# A nanobody against a Sphingobacteriaceae DUF4783 protein

The target was a DUF4783 domain-containing protein from Sphingobacteriaceae.

Target sequence: MTKTYSIFLLLTFYLIPLAVNADPIGEIAELIKAGKHSELEKHFAPSVDITILKDENIFSNTQAAIVVSKFFTQNKLRNVKILHKVNTSNTYRFGVLLISTDRGTYRLSFTLNSINNGALQIIDLRIEAEKGG

Starting nanobody, numbered sequentially along the chain: QVQLQESGGGLVQAGGSLRLSCAASGNVSEILYMGWYRQAPGKEREFVAGIPRRHTLYADSVKGRFTISRDNAKNTVYLQMNSLKPEDTAVYYCAALGLWEDGLYWGQGTQVTVSS

Here is the predicted structure of the unmutated complex.
């Protein structure tokens, strides 16, 4: 009789602590910091706006990952800092990162949106040269 | 360094419409993000709609009723608010993030009051 109570309590305790992903901006920042371009690809929407400096294009998720990877091949990453998390809604986020590289400092901004009540995906990513503070 | 001025607020009956404007002035050569937020009395400021570059994004509570748009030539963002409800009553604030700035710029707010 007493043994069944212990099992029930453990199962209840096990099910409660499931974490909600509270920081999708931070997750993207960590993938960029780690150079995990194939994992970053999974976070792009099927069609995504990519702007690298002055070159604007609409890419597939696979092409977007390639273009972003090429940028970091040409600009060796030193550090990533989150400057802004502009919005915390469940379906929309906008973030700005400061990217330090061997060739200079850049601002990387990106927009996450939920498509069809699914996971947040990157619909827009832009890399701009940093001019000042 | 960037100044934001909201306009277009007022009193309107439920089901009515208003159009808010937010004009940016000062050093406005490159703005990454503009958005609308609102704050009802006793509540925290909440996101309403945003336009990071070309994409339009909305809080769930306003989807299908509100439309954000931007006139880059005038450095002005608009919020068309249709099918207004009493729960839309709030001070509406414009916000902008410049490419070279470390923080958001905020307008002073415009009151929207929706009567039943």
């Amino acid at each position: 009789m007493t043994k069944t109570y212990s099992i029930f309590l453990l199962l209840t305790f096990y099910l409660i602590p499931l974490a909600v992903n509270a920081d999708p901006i931070g997750e993207i920042a960590e993938l960029i910091k780690a150079g995990k371009h194939s994992e970053l690809e999974k976070h792009f929407a099927p069609s995504v706006d990519i702007t690298i400096l002055k070159d604007e294009n609409i890419f597939s998720n696979t092409q977007a990952a390639i273009v972003v990877s090429k940028f970091f091949t040409q600009n060796k990453l030193r550090n990533v800092k989150i400057l802004h998390k502009v919005n915390t809604s469940n379906t929309y986020r906008f973030g700005v990162l400061l990217i330090s590289t061997d060739r200079g400092t850049y601002r990387l901004s990106f927009t996450l949106n939920s498509i069809n009540n699914g996971a947040l995906q990157i619909i827009d990513l832009r890399i701009e040269a940093e001019k000042g503070g | 360094q960037v100044q934001l001025q909201e306009s277009g607020g007022g009193l309107v009956q439920a089901g009515g419409s208003l159009r808010l404007s937010c004009a940016a002035s000062g050093n406005v050569s490159e703005i990454l993000y503009m958005g609308w937020y609102r704050q009802a009395p006793g509540k925290e400021r909440e996101f309403v709609a945003g336009i990071p570059r070309r994409h339009t994004l909305y809080a769930d509570s306003v989807k299908g009723r509100f439309t954000i748009s931007r006139d880059n030539a005038k450095n002005t963002v608009y919020l068309q608010m249709n099918s207004l409800k009493p729960e839309d009553t709030a001070v509406y604030y414009c916000a902008a993030l410049g490419l070279w700035e470390d923080g958001l710029y905020w307008g002073q707010g415009t009151q929207v009051t929706v009567s039943s």

All structures and binding outcomes here were computed, and none was measured.

## The CDR loops over the target's strands

The first candidate put leucine in place of the binder's Tyr33, which lay against target Val86 and Phe94, and threonine in place of Trp100, which covered target Ala129, Glu130 and Lys131. Given both mutations, the nanobody was predicted to bind less well. It could not be placed reliably on the target, so the cost of shrinking either aromatic side chain remained unclear.

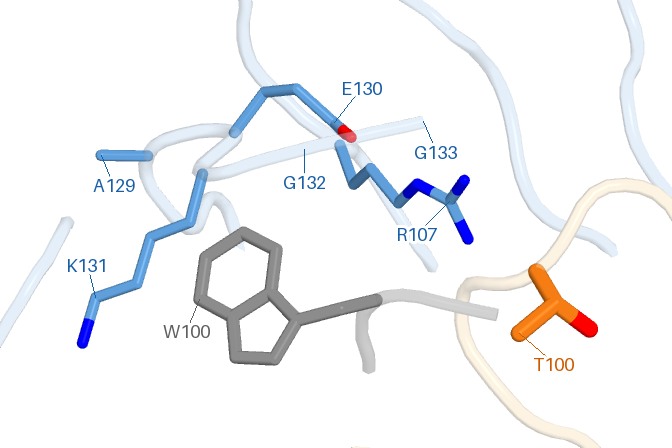
Threonine in place of binder Trp100, laid onto the parent's pose near target Ala129, Glu130 and Lys131, with the old side chain gray, the new one orange and target residues blue. Throughout, dashed lines are the polar contacts of just the one model drawn; the text goes by what most predictions agree on, which may be fewer bonds.

The starting design remained the parent sequence, and next received arginine in place of Tyr33, over target Val86 and Phe94, with lysine in place of Tyr58, which had no consistent partner. The pair seemed to leave predicted affinity far lower. No dependable pose emerged. Burying a charge against that hydrophobic patch would be costly, although the lysine may also have contributed.

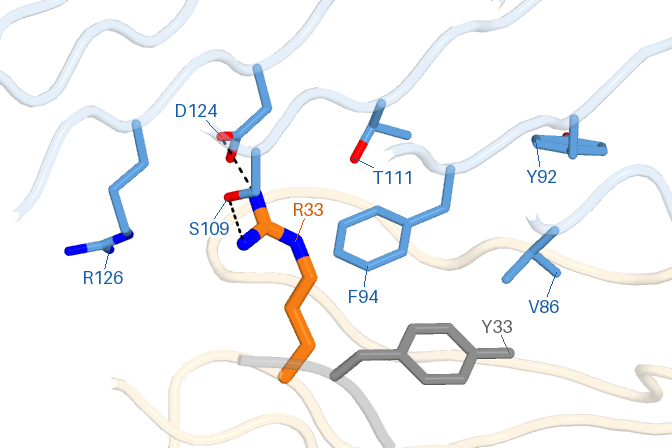
Arginine in place of binder Tyr33, near target Val86, Tyr92 and Phe94.

Aspartate in place of binder Pro52 came with valine in place of Leu99. The proline had rested on target Phe94 and Thr111, while the leucine touched target Glu128 and hydrogen-bonded through its backbone to target Arg107. The change seemed to hurt modelled binding. The binding geometry was uncertain, but a carboxylate is plausibly a poor substitute for a rigid, nonpolar ring beside a phenylalanine.

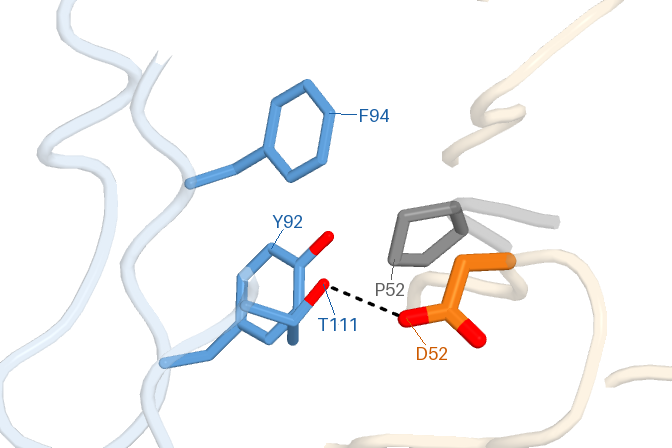
Aspartate in place of binder Pro52, with target Tyr92, Phe94 and Thr111.

Another candidate combined aspartate in place of His55 with tyrosine in place of Leu99, the neighbor of target Arg107 and Glu128. The histidine had hydrogen-bonded to target Asp49, Asp124 and the backbone of Ile123. Compared with the parent sequence, this pair was predicted to reduce affinity. The new contacts could not be established, though an aspartate between two target aspartates would probably be repelled.

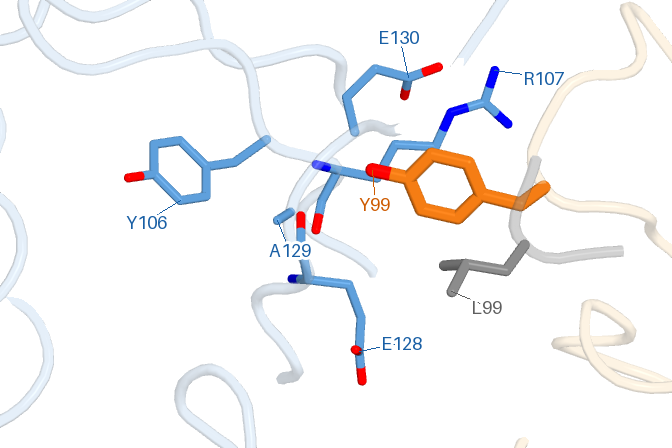
Tyrosine in place of binder Leu99, superposed on the parent's pose near target Arg107 and Glu128.

Isoleucine in place of binder Leu32, which touched target Val96, was paired with glycine in place of Leu97, which touched target His84. Within the binding region, these mutations strongly disfavored computed binding. There was no trustworthy complex to inspect. Glycine may have left a cavity and loosened CDR3, but its effect could not be separated from the isoleucine's.

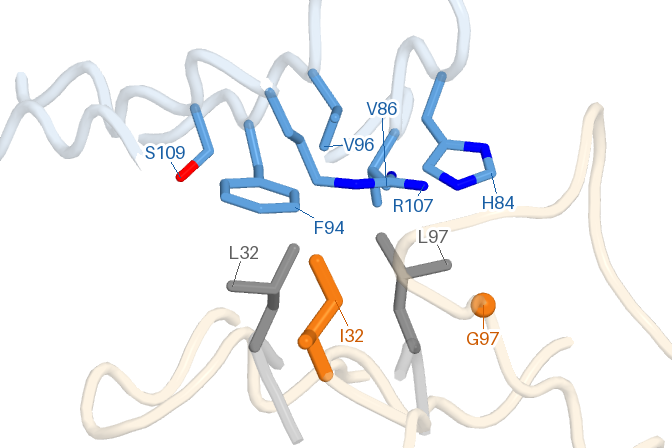
Isoleucine and glycine in place of binder Leu32 and Leu97, around target His84, Phe94 and Val96.

Next came isoleucine in place of binder Leu97, beside target His84, with threonine in place of Trp100, along target Ala129 to Lys131. With these two mutations, the nanobody was expected to bind worse. Its position on the target was unresolved. Isoleucine keeps leucine's hydrophobicity but branches nearer the backbone, so shape may have mattered at position 97.

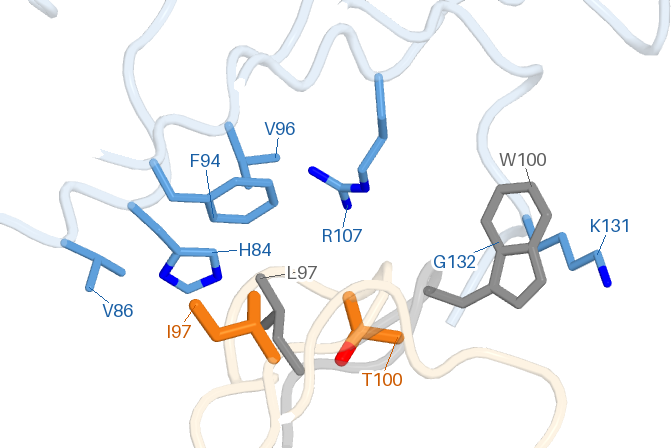
Isoleucine and threonine in place of binder Leu97 and Trp100, with target His84, Phe94, Arg107 and Lys131.

## The hydrophobic patch and its charged borders

Glutamine in place of binder Glu30 accompanied arginine in place of Gly50. The glutamate had formed a salt bridge with target Arg126 while lying near the like-charged target Glu128, and the glycine had made no lasting contact. This combination appeared to leave modelled affinity much lower. No convincing arrangement was found. Arginine may have been too bulky for the glycine's space, and glutamine could not preserve the ion pair.

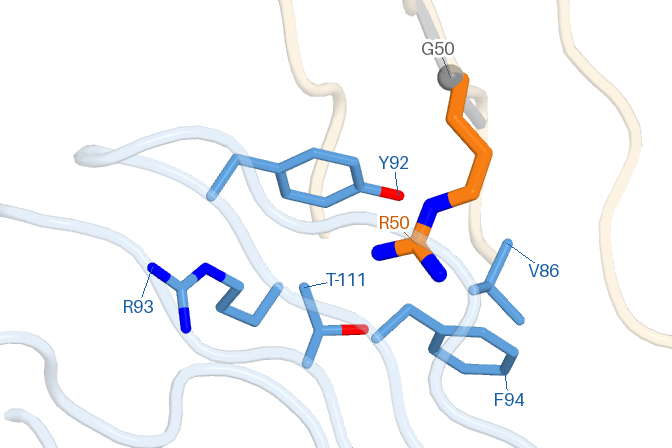
Arginine in place of binder Gly50, laid onto the parent's pose near target Val86, Tyr92 and Phe94.

The starting sequence, still the parent, then took tyrosine in place of Leu32, against target Val96, and glutamine in place of Asp102. That aspartate had a salt bridge to target Arg107 and a backbone hydrogen bond to target His84. The change seemed to weaken predicted binding. Without a reliable structure, crowding by the tyrosine and loss of the charge were only possible explanations.

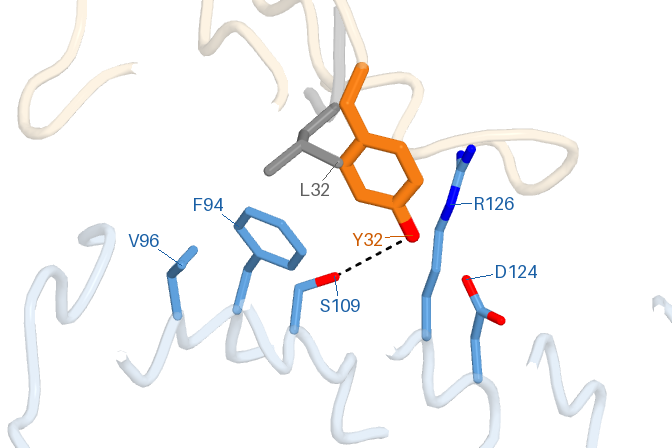
Tyrosine in place of binder Leu32, near target Phe94, Val96 and Ser109.

Leucine in place of binder Tyr33, over target Val86 and Phe94, returned alongside phenylalanine in place of Trp100, which lay along target Ala129 to Lys131. Relative to the parent sequence, affinity was predicted to fall. The pose was poorly defined. Keeping an aromatic ring at position 100 was evidently not enough in this pairing, but no contacts were available to show why.

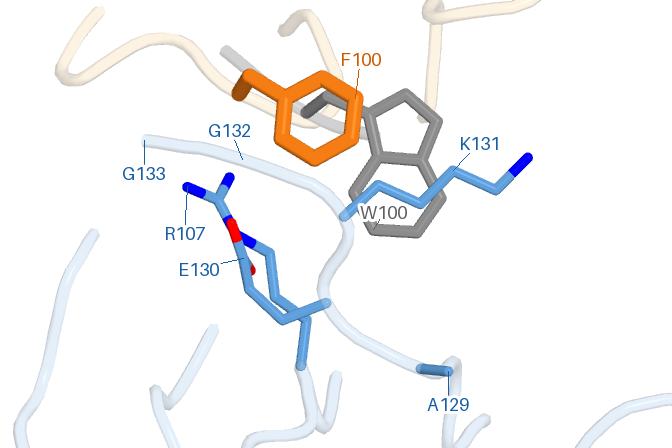
Phenylalanine in place of binder Trp100, overlaid on the parent's pose beside target Ala129, Glu130 and Lys131.

The next candidate carried glutamine in place of Tyr58, which had no steady hold on the target, and isoleucine in place of Leu99, which met target Arg107 and Glu128. In the binding loops, these mutations disfavored modelled binding. The complex was too uncertain to explain the result, though either mutation might have altered the shape of its loop.

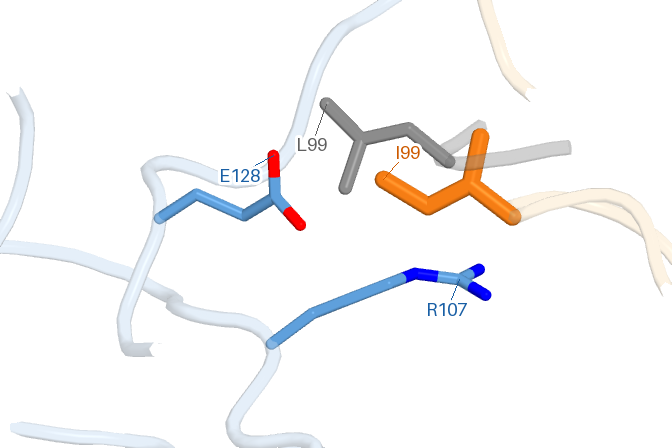
Isoleucine in place of binder Leu99, with target Arg107 and Glu128.

Lysine in place of binder Arg53 was combined with leucine in place of Tyr33, the ring on target Val86 and Phe94. The arginine had leaned on target Arg126 despite their shared charge. Given this pair, the nanobody was expected to bind more weakly. No clear pose resulted. Arginines can stack their flat guanidinium groups, so lysine may have kept the repulsion while giving up the packing.

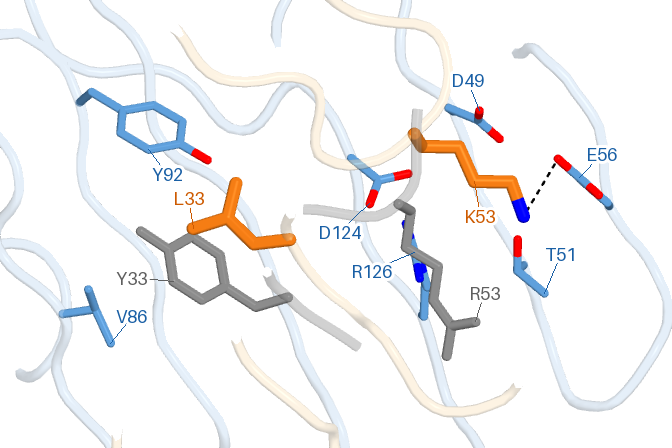
Lysine and leucine in place of binder Arg53 and Tyr33, with target Val86, Tyr92, Asp124 and Arg126.

Asparagine in place of binder Leu97 and proline in place of Asp102 altered two neighbors of target His84, the second also paired with target Arg107. Together they seemed to leave computed affinity lower. Their contacts remained undetermined. Asparagine put a polar group at a packing position, while proline removed a charge and constrained the backbone, and either could have unsettled CDR3.

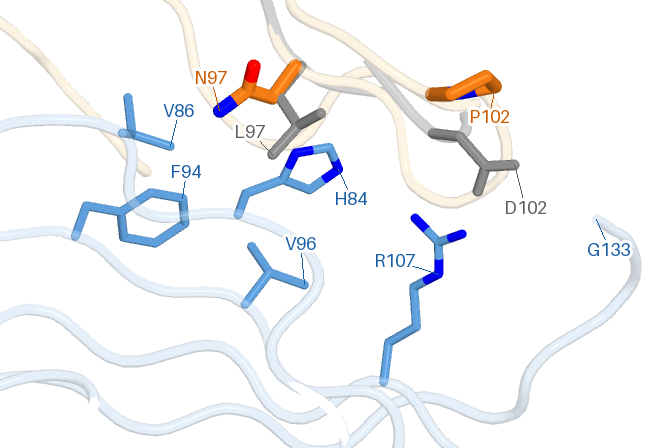
Asparagine and proline in place of binder Leu97 and Asp102, laid onto the parent's pose near target His84, Val86 and Arg107.

Threonine then went in place of both binder Tyr33, on target Val86 and Phe94, and Gly103, which only grazed target His84. The change appeared to harm predicted binding, and the nanobody found no well-defined seat. Threonine may have been too short and polar for the hydrophobic patch, or too restrictive where the loop had used glycine.

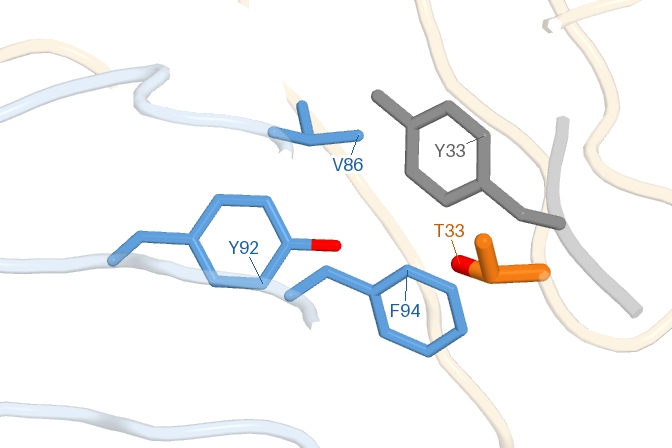
Threonine in place of binder Tyr33, facing target Val86, Tyr92 and Phe94.

Phenylalanine in place of binder Leu32, the partner of target Val96, came with tyrosine in place of Asp102, which engaged target His84 and Arg107. Against the parent sequence, these mutations were predicted to lower affinity. The placement was again doubtful. As in the earlier candidate mutated at both positions, a ring at 32 coincided with loss of the acid at 102, so neither could be singled out.

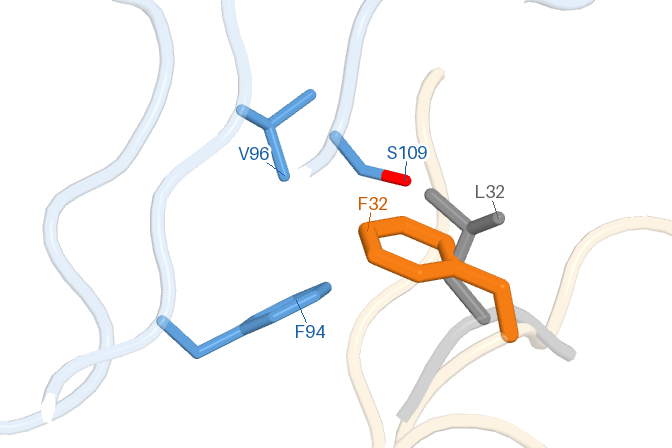
Phenylalanine in place of binder Leu32, superposed on the parent's pose with target Phe94, Val96 and Ser109.

## The CDR2 flank and the CDR3 tip

Lysine in place of binder Arg53, against target Arg126, was next joined by arginine in place of Leu57, which rested on target Tyr92 and Thr111. Within CDR2, this pair disfavored computed binding, and the starting design stayed the parent sequence. No contacts could be assigned with confidence. A long, charged side chain may have suited position 57 poorly, and the lysine may have carried its own cost.

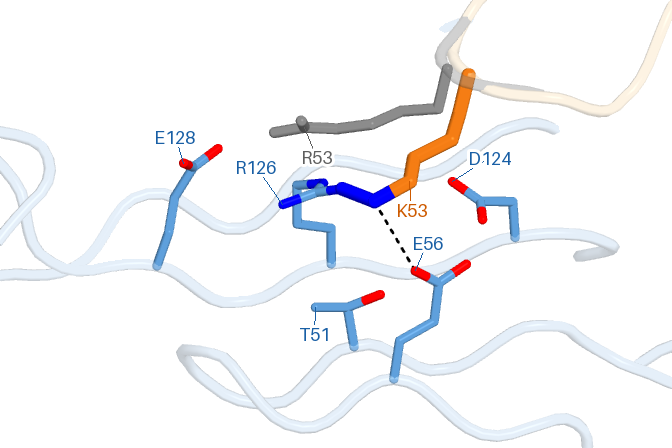
Lysine in place of binder Arg53, near target Glu56, Asp124 and Arg126.

Threonine in place of binder Trp100 was then paired with glycine in place of Glu101. The tryptophan had covered target Ala129 to Lys131, and the glutamate's backbone had hydrogen-bonded to target Arg107. Given these mutations, the nanobody was predicted to bind better, and this candidate became the parent sequence.

The pose shifted. Both new residues made backbone hydrogen bonds to target Arg107, and Thr100 touched target Lys131. Binder Glu30, Leu32 and Tyr33 gained packing against target Lys131, Arg107 and His84, respectively. In exchange, binder His55 lost its hydrogen bond to target Asp49 and its packing on target Asp124, and binder Leu99 lost its backbone bond to target Arg107.

Thr100 had already appeared in two candidates with weaker predicted binding, so its partner mutation seemed to matter. Glycine may have let the loop settle around target Arg107, or removed an unhelpful charge near target Glu128 and Glu130, but it was never tested alone.

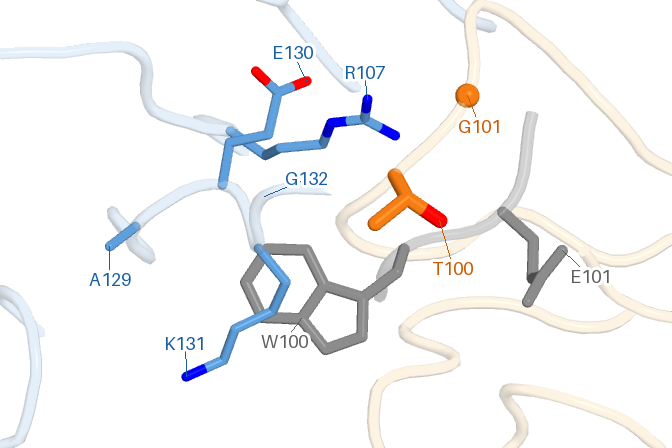
Threonine and glycine in place of binder Trp100 and Glu101, with target Arg107 and Ala129 through Gly132.

## The surface from target Tyr92 to His84

With Thr100 and Gly101 retained, the binder received leucine in place of Tyr33 and isoleucine in place of Leu57. In the parent's pose, Tyr33 touched target His84, Val86 and Phe94, while Leu57 touched target Val86, Tyr92 and Phe94. The pair seemed to leave predicted affinity higher, and both mutations joined the parent sequence.

The nanobody moved again. Its Leu33 kept only the contact with target Phe94, and Ile57 lay against target Tyr92 and Asn113. Binder Phe47 and Pro52 also gained packing on target Tyr92. Framework Tyr37 traded its hydrogen bond and packing with target His84 for contact with target Thr88, and binder Glu30 left target Lys131.

The new aliphatic shapes may have let the framework and CDR2 close around target Tyr92. Leu33 had featured in three earlier candidates with lower predicted affinity, so any benefit from it probably depended on Ile57 or the altered CDR3.

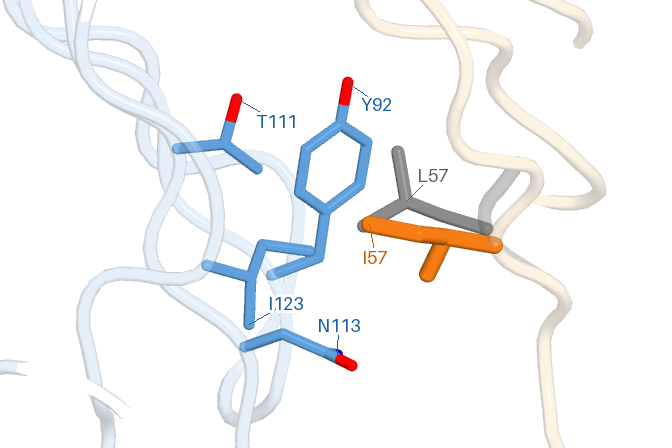
Isoleucine in place of binder Leu57, with the old binder laid onto the new pose near target Tyr92, Thr111 and Asn113.

This parent sequence was given isoleucine in place of Leu97, which now spanned target His84, Val86 and Phe94, and threonine in place of Gly98, whose backbone hydrogen-bonded to target His84. The change seemed to hurt modelled binding badly, and neither mutation was kept.

Ile97 still reached target Val86 and Phe94 but lost His84, and Thr98 made no persistent contact. Binder Arg53 and His55 came away from target Asp124, as did binder Leu104 from target Val86. Two adjacent beta-branched residues may have distorted the stretch of backbone holding target His84, with effects reaching across the interface.

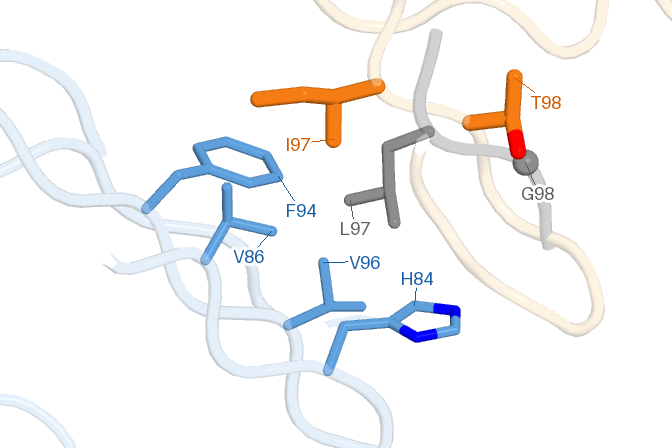
Isoleucine and threonine in place of binder Leu97 and Gly98, with target His84, Val86, Phe94 and Val96.

## The interface as a whole

The best design carried leucine in place of Tyr33, isoleucine in place of Leu57, threonine in place of Trp100 and glycine in place of Glu101. It was predicted to bind far better than the starting nanobody, with moderate confidence in the modelled interface.

Final sequence: QVQLQESGGGLVQAGGSLRLSCAASGNVSEILLMGWYRQAPGKEREFVAGIPRRHTIYADSVKGRFTISRDNAKNTVYLQMNSLKPEDTAVYYCAALGLTGDGLYWGQGTQVTVSS

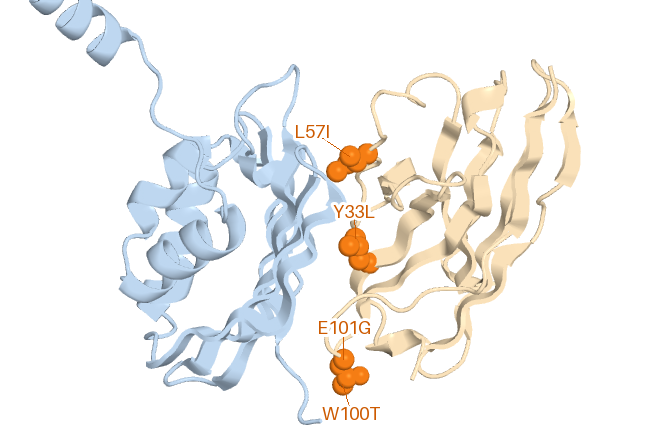
The whole final complex, with the target pale blue, the binder pale orange and the side chains that differ from the start as orange spheres.

The predictions favored a binder that covered the target's exposed strands with well-fitted nonpolar side chains. Binder Leu32, Leu33, Leu97 and Leu104 shared the patch formed by target Val86, Phe94 and Val96. Binder Phe47, Pro52 and Ile57 gathered around target Tyr92, while the framework rings of Tyr37 and Phe47 met target Thr88.

At the acidic edge, the favored design kept a positive Arg54 for target Glu56 and a hydrogen-bonding His55 for target Asp49, with Arg53 against target Asp124 and Arg126. In CDR3, the backbones of Gly98 and Leu99 held target His84, and the predictions preferred the small Thr100 and Gly101 as a pair.

The predictions argued against new charges at binder positions 33, 50, 52 and 57, an acid at 55, aromatic rings at 32, and replacing Leu97 or Gly98. Because every mutation came with a partner, these warnings remain inferences, and a side chain disfavored in one combination could still belong in another.